# Nanobody mutations against an AMMECR1 domain-containing protein

The nanobody covers a surface where strands, loops and helices meet on an AMMECR1 domain-containing protein from Trichomonascaceae. Hydrophobic side chains and exposed backbone lie there among charged residues. All structures and binding effects below are model predictions, and experiments could disagree with them.

Target sequence: MAVVGISGYAVYAFDVLVAHLEGRAPVTLAQCLAAVPGSPPLTGKSPLFVTWNTIAKDGDASLRGCIGTFQEEELESGVASYSLTAALEDPRFRPIQKRELPHLECGVTILKNFESAANPMDWEIGVHGIKGVFTHRGRRTSATFLPDVAVEQGWDKETTLVYLADKANAHPDSTISLTRYQGEKSAIRYEEYLDILKQIDARE

Starting nanobody sequence: QVQLQESGGGLVQAGGSLRLSCAASGSISSNSWWTWYRQAPGKQREWVATMSGDGDIQYASSVEGRFTLSRDNAKNTVYLQMNSLKPEDTAVYYCNLIQENVAYWGQGTQVTVSS

Folding the sequences together gives this model.
């Protein structure tokens, strides 16, 4: 149940789903950012992921949907699109229904600081996600791990790179070009989302 | 890293047939889901059919019995065979691939069914 922080991005993603299920337009991203102190707007486009978790009575979180993109997306349309994709179109799960809303947590992860690693070990567990491009005789494969994966699995860097190559289905003789990146994660539970939505509605 | 290209759309008379193709470039995981969606003007995107990595296929009730989803693994291509087409099947058809929590979309191909 790690909550890195609350930002207007997670509030917005939550309202996109709630509004969809209620048949209304969502509030704007700008309204959500204004309502959450310390949520400076990010400029430009970014890759992003939206995660839905179900929170059990004991506080345990379990995955309910998670879909995103490594392509750069405009944040308002991208968060809205992937909020719904993760909630309704994740093939591992049935679509989220309205009665589930009180038990949900919404997370938004915005990816940034993409940089070439100087060598395959030039990244930090717990800080960076990694993308590997594996090349053998002109053929390229690639795979990624988000920043939390190595920590959650208890892997060291060498083990992580082995699994990255395996995930990419890379030839054993491949050369690797590694990119490291960071994620800025925010999350919010339904009750907190409702409180913030009331604040947005009161301002209008 | 993965790009999807749809083809096979066009104009067809009611009762006719079309076969849509969606070809993928790049690495395709065995743990992947291929989905066709369609969107008519002014309407929300509608799910049409999904194939899981292990080959299970599900269809929307509106197309079941008329549409058939199949895959050619050697070409990294899925096909949507559309028979007994109706004017209400008119839409832009989108190919979607989800693998490793990442969604990939094609640009869409127009299907128009005239009466």
């Amino acid at each position: 149940m790690a909550v890195v922080g609350i930002s207007g991005y997670a509030v917005y993603a939550f309202d996109v789903l709630v509004a969809h299920l209620e048949g209304r337009a969502p509030v704007t991203l700008a309204q959500c950012l204004a309502a959450v102190p310390g949520s400076p707007p990010l400029t430009g486009k970014s890759p992003l992921f939206v995660t839905w978790n179900t929170i059990a009575k004991d506080g345990d979180a379990s995955l309910r949907g998670c879909i995103g993109t490594f392509q750069e997306e405009e944040l308002e349309s991208g968060v809205a699109s992937y909020s719904l994709t993760a909630a309704l179109e994740d093939p591992r799960f049935r679509p989220i229904q309205k009665r589930e809303l009180p038990h949900l947590e919404c997370g938004v992860t915005i990816l940034k600081n993409f940089e070439s690693a100087a060598n395959p070990m030039d990244w930090e567990i717990g800080v960076h996600g990694i993308k590997g491009v594996f090349t053998h005789r002109g053929r390229r494969t690639s795979a990624t791990f988000l920043p939390d994966v190595a920590v959650e699995q208890g892997w060291d860097k060498e083990t992580t790179l082995v699994y990255l190559a395996d995930k990419a289905n890379a030839h054993p003789d491949s050369t690797i070009s590694l990119t490291r990146y960071q994620g800025e994660k925010s999350a919010i539970r339904y009750e907190e989302y409702l409180d913030i939505l009331k604040q947005i509605d009161a301002r209008e | 890293q993965v790009q999807l290209q749809e083809s096979g759309g066009g104009l067809v008379q009611a009762g006719g047939s079309l076969r849509l193709s969606c070809a993928a470039s790049g690495s395709i995981s065995s743990n992947s889901w291929w989905t066709w969606y369609r969107q008519a003007p002014g309407k929300q995107r509608e799910w049409v059919a999904t194939m899981s990595g292990d080959g299970d296929i599900q269809y929307a009730s509106s197309v079941e019995g008329r549409f058939t989803l199949s895959r050619d693994n050697a070409k990294n291509t899925v096909y949507l065979q559309m028979n007994s087409l109706k004017p209400e099947d008119t839409a832009v058809y989108y190919c979607n691939l989800i693998q490793e929590n990442v969604a990939y979309w094609g640009q869409g191909t127009q299907v128009t069914v005239s009466s």

Numbering is sequential along each chain, not by an antibody scheme. Every mutation is in the binder, and each variant is compared with the baseline, the best design so far.

Initially, the binder's CDR3 makes most of the contacts, reaching target F49, I67, G68, F70, P91, R92 and K167. W33 in CDR1 rests against target P91 and R92, while framework residues Y37 and R45 meet target E89.

## N101R

N101R, in CDR3, gives a much poorer predicted binder. The original asparagine forms a backbone-to-backbone hydrogen bond with target G68 and also hydrogen bonds to target R92. With arginine, the complex cannot be modelled reliably. A long, positive side chain beside R92 is probably repelled.

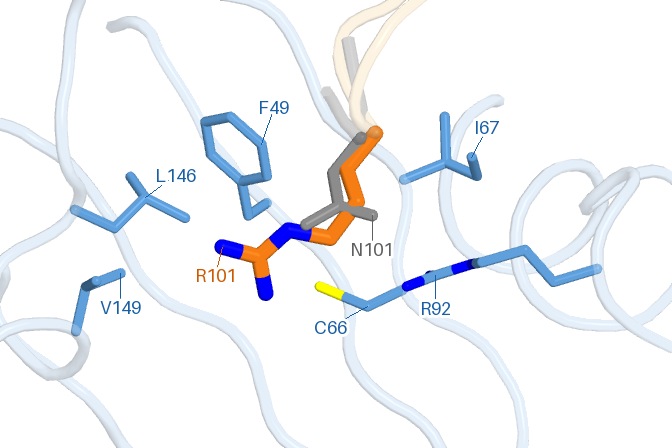
N101R near target F49, C66 and R92, with the old side chain gray, the new one orange and target residues blue. The close-ups each come from a single predicted structure, whose polar contacts are dashed; the discussion ignores those that don't recur across predictions.

## N101L and A103S

The CDR3 pair N101L and A103S leaves the ranking essentially unchanged. L101 keeps the backbone bond to target G68 and trades the R92 hydrogen bond for packing against F49. S103 loses alanine's backbone bond to G68, while binder V102 and W105 gain contact with target T69 and E89, respectively. Gains and losses may cancel, and the baseline stays.

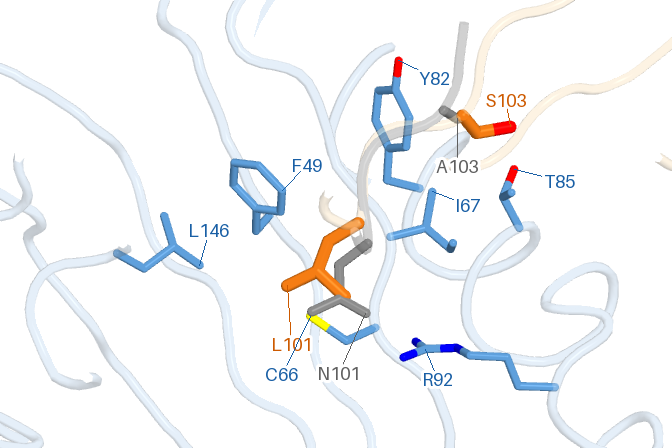
N101L and A103S with target F49, I67, Y82, T85 and R92.

## I98D

I98D is expected to reduce affinity. This CDR3 isoleucine lies against target I67 and P91, and the aspartate variant has no dependable placement. A charge likely suits this nonpolar spot poorly, especially with the target's acidic E89 and D90 nearby.

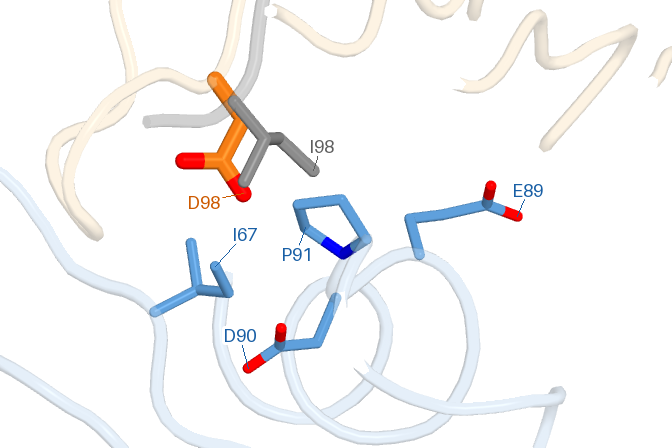
I98D beside target I67, E89, D90 and P91.

## S27T and E100Q

S27T in CDR1 with E100Q in CDR3 ranks lower. S27 only grazes target T141 and A168, whereas E100 forms a salt bridge with target K167. The variant's binding position is uncertain. Losing the charge pair is a plausible cause, but the mutations are not separated.

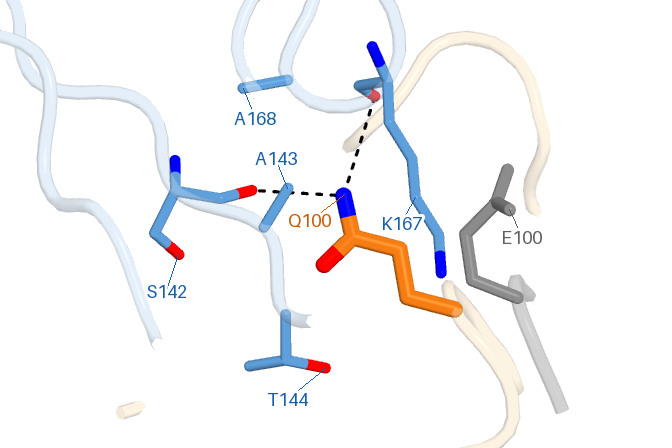
E100Q near target S142, T144 and K167.

## S27G

S27G alone scores about level with the baseline and is not retained. Glycine gives up serine's marginal contact with target T141 and A168, which apparently contributes little in this pose.

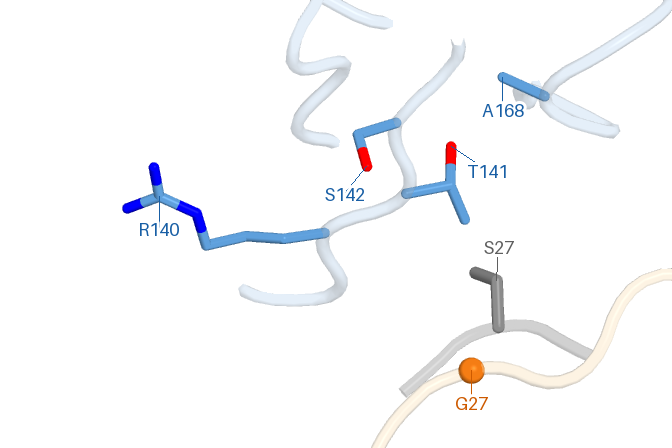
S27G near target R140, T141, S142 and A168.

## W33F

W33F, in CDR1, is a better predicted binder and becomes the baseline. The smaller ring still packs against target P91 but no longer against R92. That lost contact does not explain the gain.

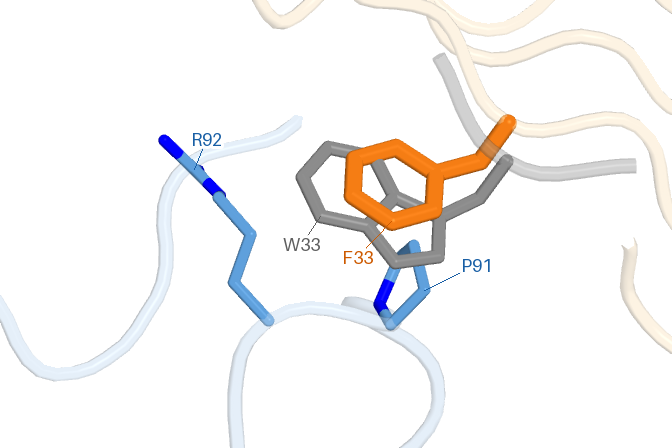
W33F beside target P91 and R92.

## S29T and N101D

S29T in CDR1 together with N101D is superior by the score, and both carry forward. D101 keeps the backbone bond to target G68, packs against F49 and forms salt bridges with R92 and K167. T29 lies against target R140 and T141, where serine had no stable contact.

The binder also shifts. Its S27 and S30 now hydrogen bond to target R140, while F33 leaves P91, E100 stops packing against K167 and A103 loses its bond to G68. An acid between basic target residues is chemically attractive, although this variant cannot divide the credit between the mutations.

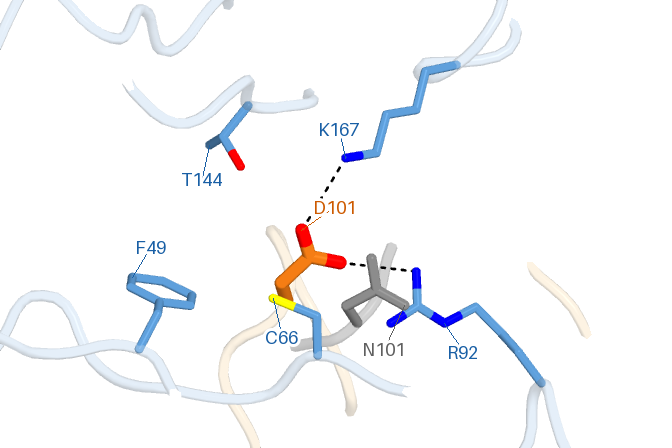
N101D among target F49, C66, R92 and K167.

## V102I

V102I, in CDR3, ranks lower. In the current pose, valine sits along target G68, T69 and F70. Isoleucine keeps F70 and reaches F49 but leaves the other residues, and binder N31 loses contact with target A168. The extra carbon may keep the loop from lying close to the strand.

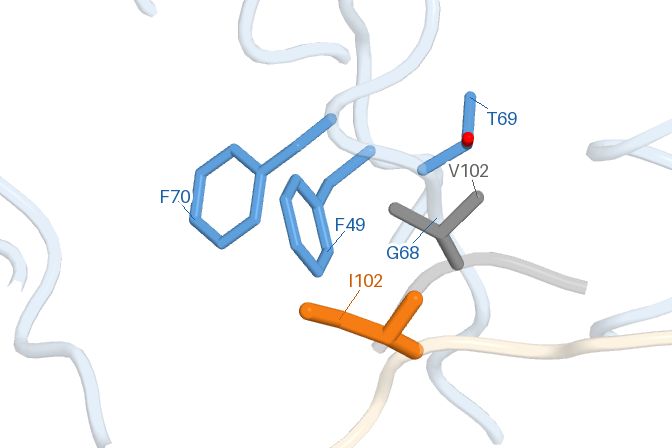
V102I with target F49, G68, T69 and F70.

## F33W

F33W, which restores the original tryptophan, is expected to enhance affinity and enters the baseline. Both rings pack against target R92, but the pose moves again. Binder S27 and T29 release target R140, and T29 also leaves T141. S27 instead packs against T141 and hydrogen bonds to the S142 backbone, while the backbone of binder I28 bonds to target N169.

The gain may come from this reseating of CDR1. The preferred ring seems to depend on context, since phenylalanine ranked higher before T29 and D101 were present.

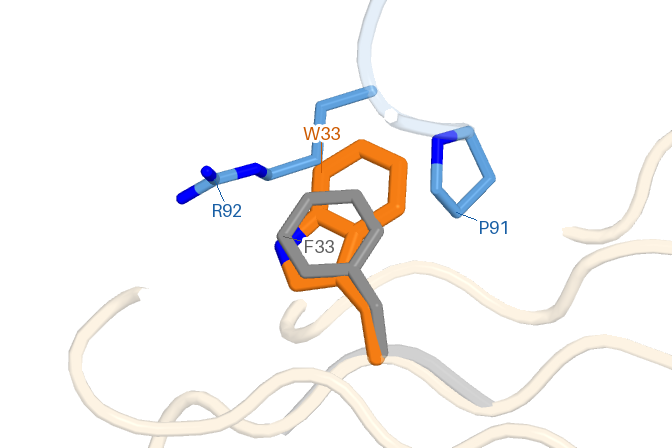
F33W beside target P91 and R92, with the old binder laid onto the new pose.

## S27R and E100Q

Combining S27R with E100Q is far inferior by the score. E100 now packs against target A143, T144 and K167, hydrogen bonds to T144 and forms a salt bridge with K167. Glutamine keeps only packing and a neutral hydrogen bond with K167.

R27 trades target T141 and S142 for N169. Binder I28 loses its bond to N169, and T29 and S30 lose their contacts with K167. Either mutation could be responsible for loosening this side of the interface.

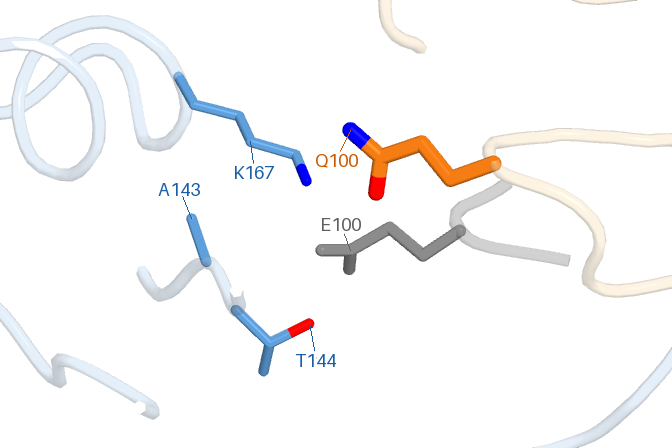
E100Q with target A143, T144 and K167.

## T50F

T50F, in CDR2, ranks much lower. Threonine just brushes target P91, and phenylalanine finds no lasting partner. Binder Y37 gains contact with P91, but I98 loses target I67. The bulky ring may disturb neighboring binder side chains, though the contacts only partly account for so large a drop.

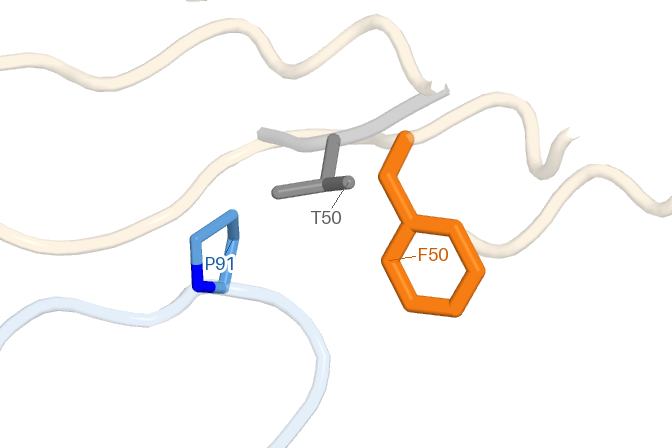
T50F near target P91.

## S27G and T50N

S27G with T50N is expected to reduce affinity sharply. N50 stays at the fringe of target P91, but binder T35 loses its packing there. G27 gives up target T141 and S142, and the bonds from binder I28 and S30 to target N169 and K167 disappear. Glycine was tolerated when S27 had little to do, so it may cost more in this pose. T50N could also contribute.

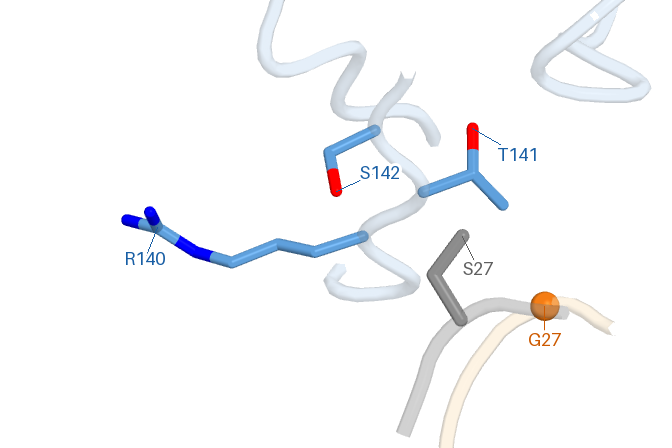
S27G near target R140, T141 and S142.

## A103Y

A103Y, in CDR3, yields a markedly poorer predicted binder. Alanine packs only against target I67. Tyrosine adds T85, E89 and P91, and hydrogen bonds to the E89 backbone. These additions do not explain the decline, though the large ring might be crowded here.

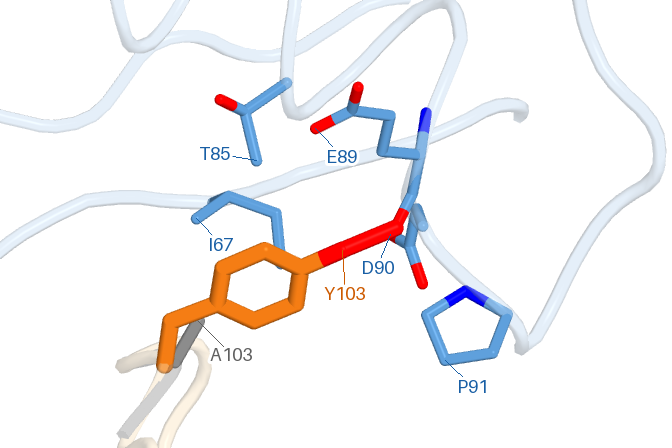
A103Y among target I67, T85, E89 and P91.

## N96S and E100Q

N96S and E100Q, both in CDR3, are inferior by the score. Serine drops asparagine's faint contact with target P91. Q100 hydrogen bonds to the backbone of target S142 and T144 but cannot form the K167 salt bridge. Binder S27 and I28 lose their holds on target T141, S142 and N169, while Y37 and W105 gain contact with target E89. Every variant containing E100Q ranks lower, suggesting that the charge matters, although it is never tested alone.

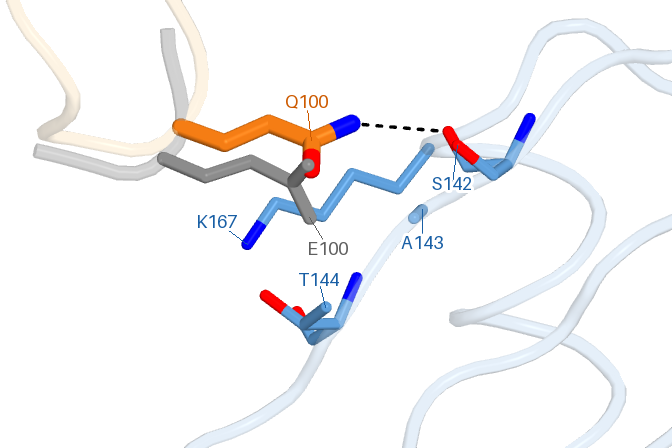
E100Q with target S142, A143, T144 and K167.

## D101L

D101L ranks far below the baseline. Leucine preserves the packing against target F49 and the G68 backbone bond, but loses C66 and the R92 salt bridge. Binder E100 also loses its salt bridge to K167, and T35 leaves P91. Leucine roughly matched asparagine earlier, alongside A103S, so this isolated change points to the value of aspartate's negative charge.

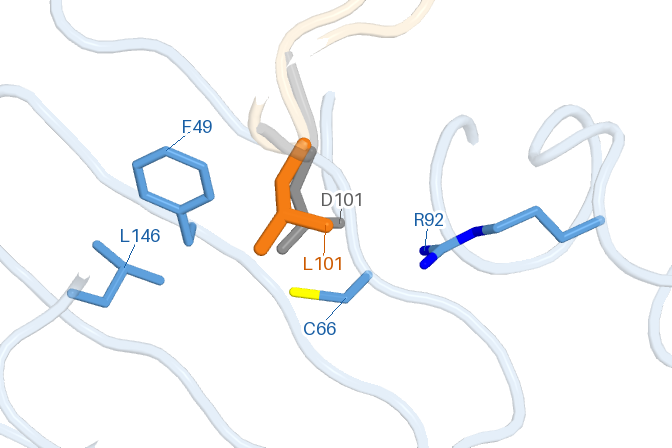
D101L with target F49, C66 and R92.

## N31D

N31D, in CDR1, is a better predicted binder and is retained. Asparagine has no persistent target contact in the baseline, whereas aspartate forms a salt bridge with target K167. Adding charge with almost no change in size probably lets it join binder E100 around this lysine.

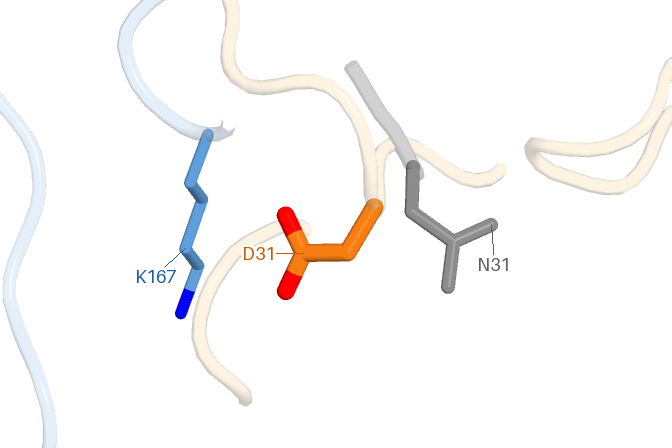
N31D beside target K167.

## Final design and target preferences

The best design overall carries S29T, N31D and N101D, with W33 restored. It ranks far above the starting nanobody, and its interface is predicted with confidence.

Final sequence: QVQLQESGGGLVQAGGSLRLSCAASGSITSDSWWTWYRQAPGKQREWVATMSGDGDIQYASSVEGRFTLSRDNAKNTVYLQMNSLKPEDTAVYYCNLIQEDVAYWGQGTQVTVSS

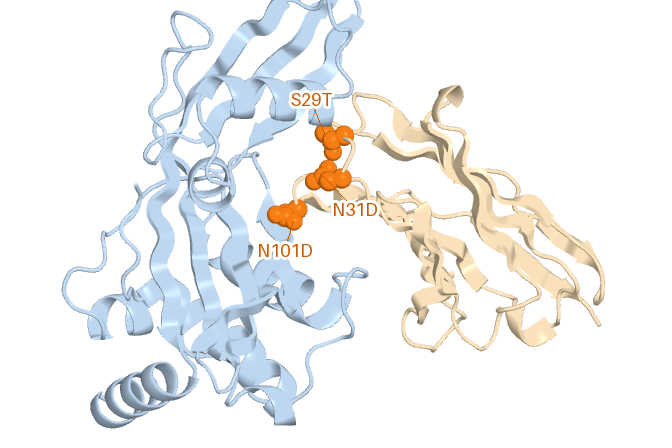
The final complex, with the target pale blue, the binder pale orange and side chains that differ from the start as orange spheres.

The predictions favor acidic side chains facing the target's basic residues: binder D101 at R92, and D31 and E100 at K167. They also favor moderately sized nonpolar residues, with binder I98 against target I67 and P91, and V102 against F49 and F70. Backbone hydrogen bonds to target G68, S142, T144, K167 and N169 complete the fit, with S27 to S30 of CDR1 supplying several. Binder R45 pairs with target E89, and an aromatic residue at 33, tryptophan in this pose, covers R92.

The predictions argue against arginine at binder position 101 or leucine in place of its aspartate, an acid at 98, and larger side chains at 50, 102 and 103. Neutralizing E100 or replacing S27 in the final pose also looks unfavorable, though that evidence comes only from paired mutations.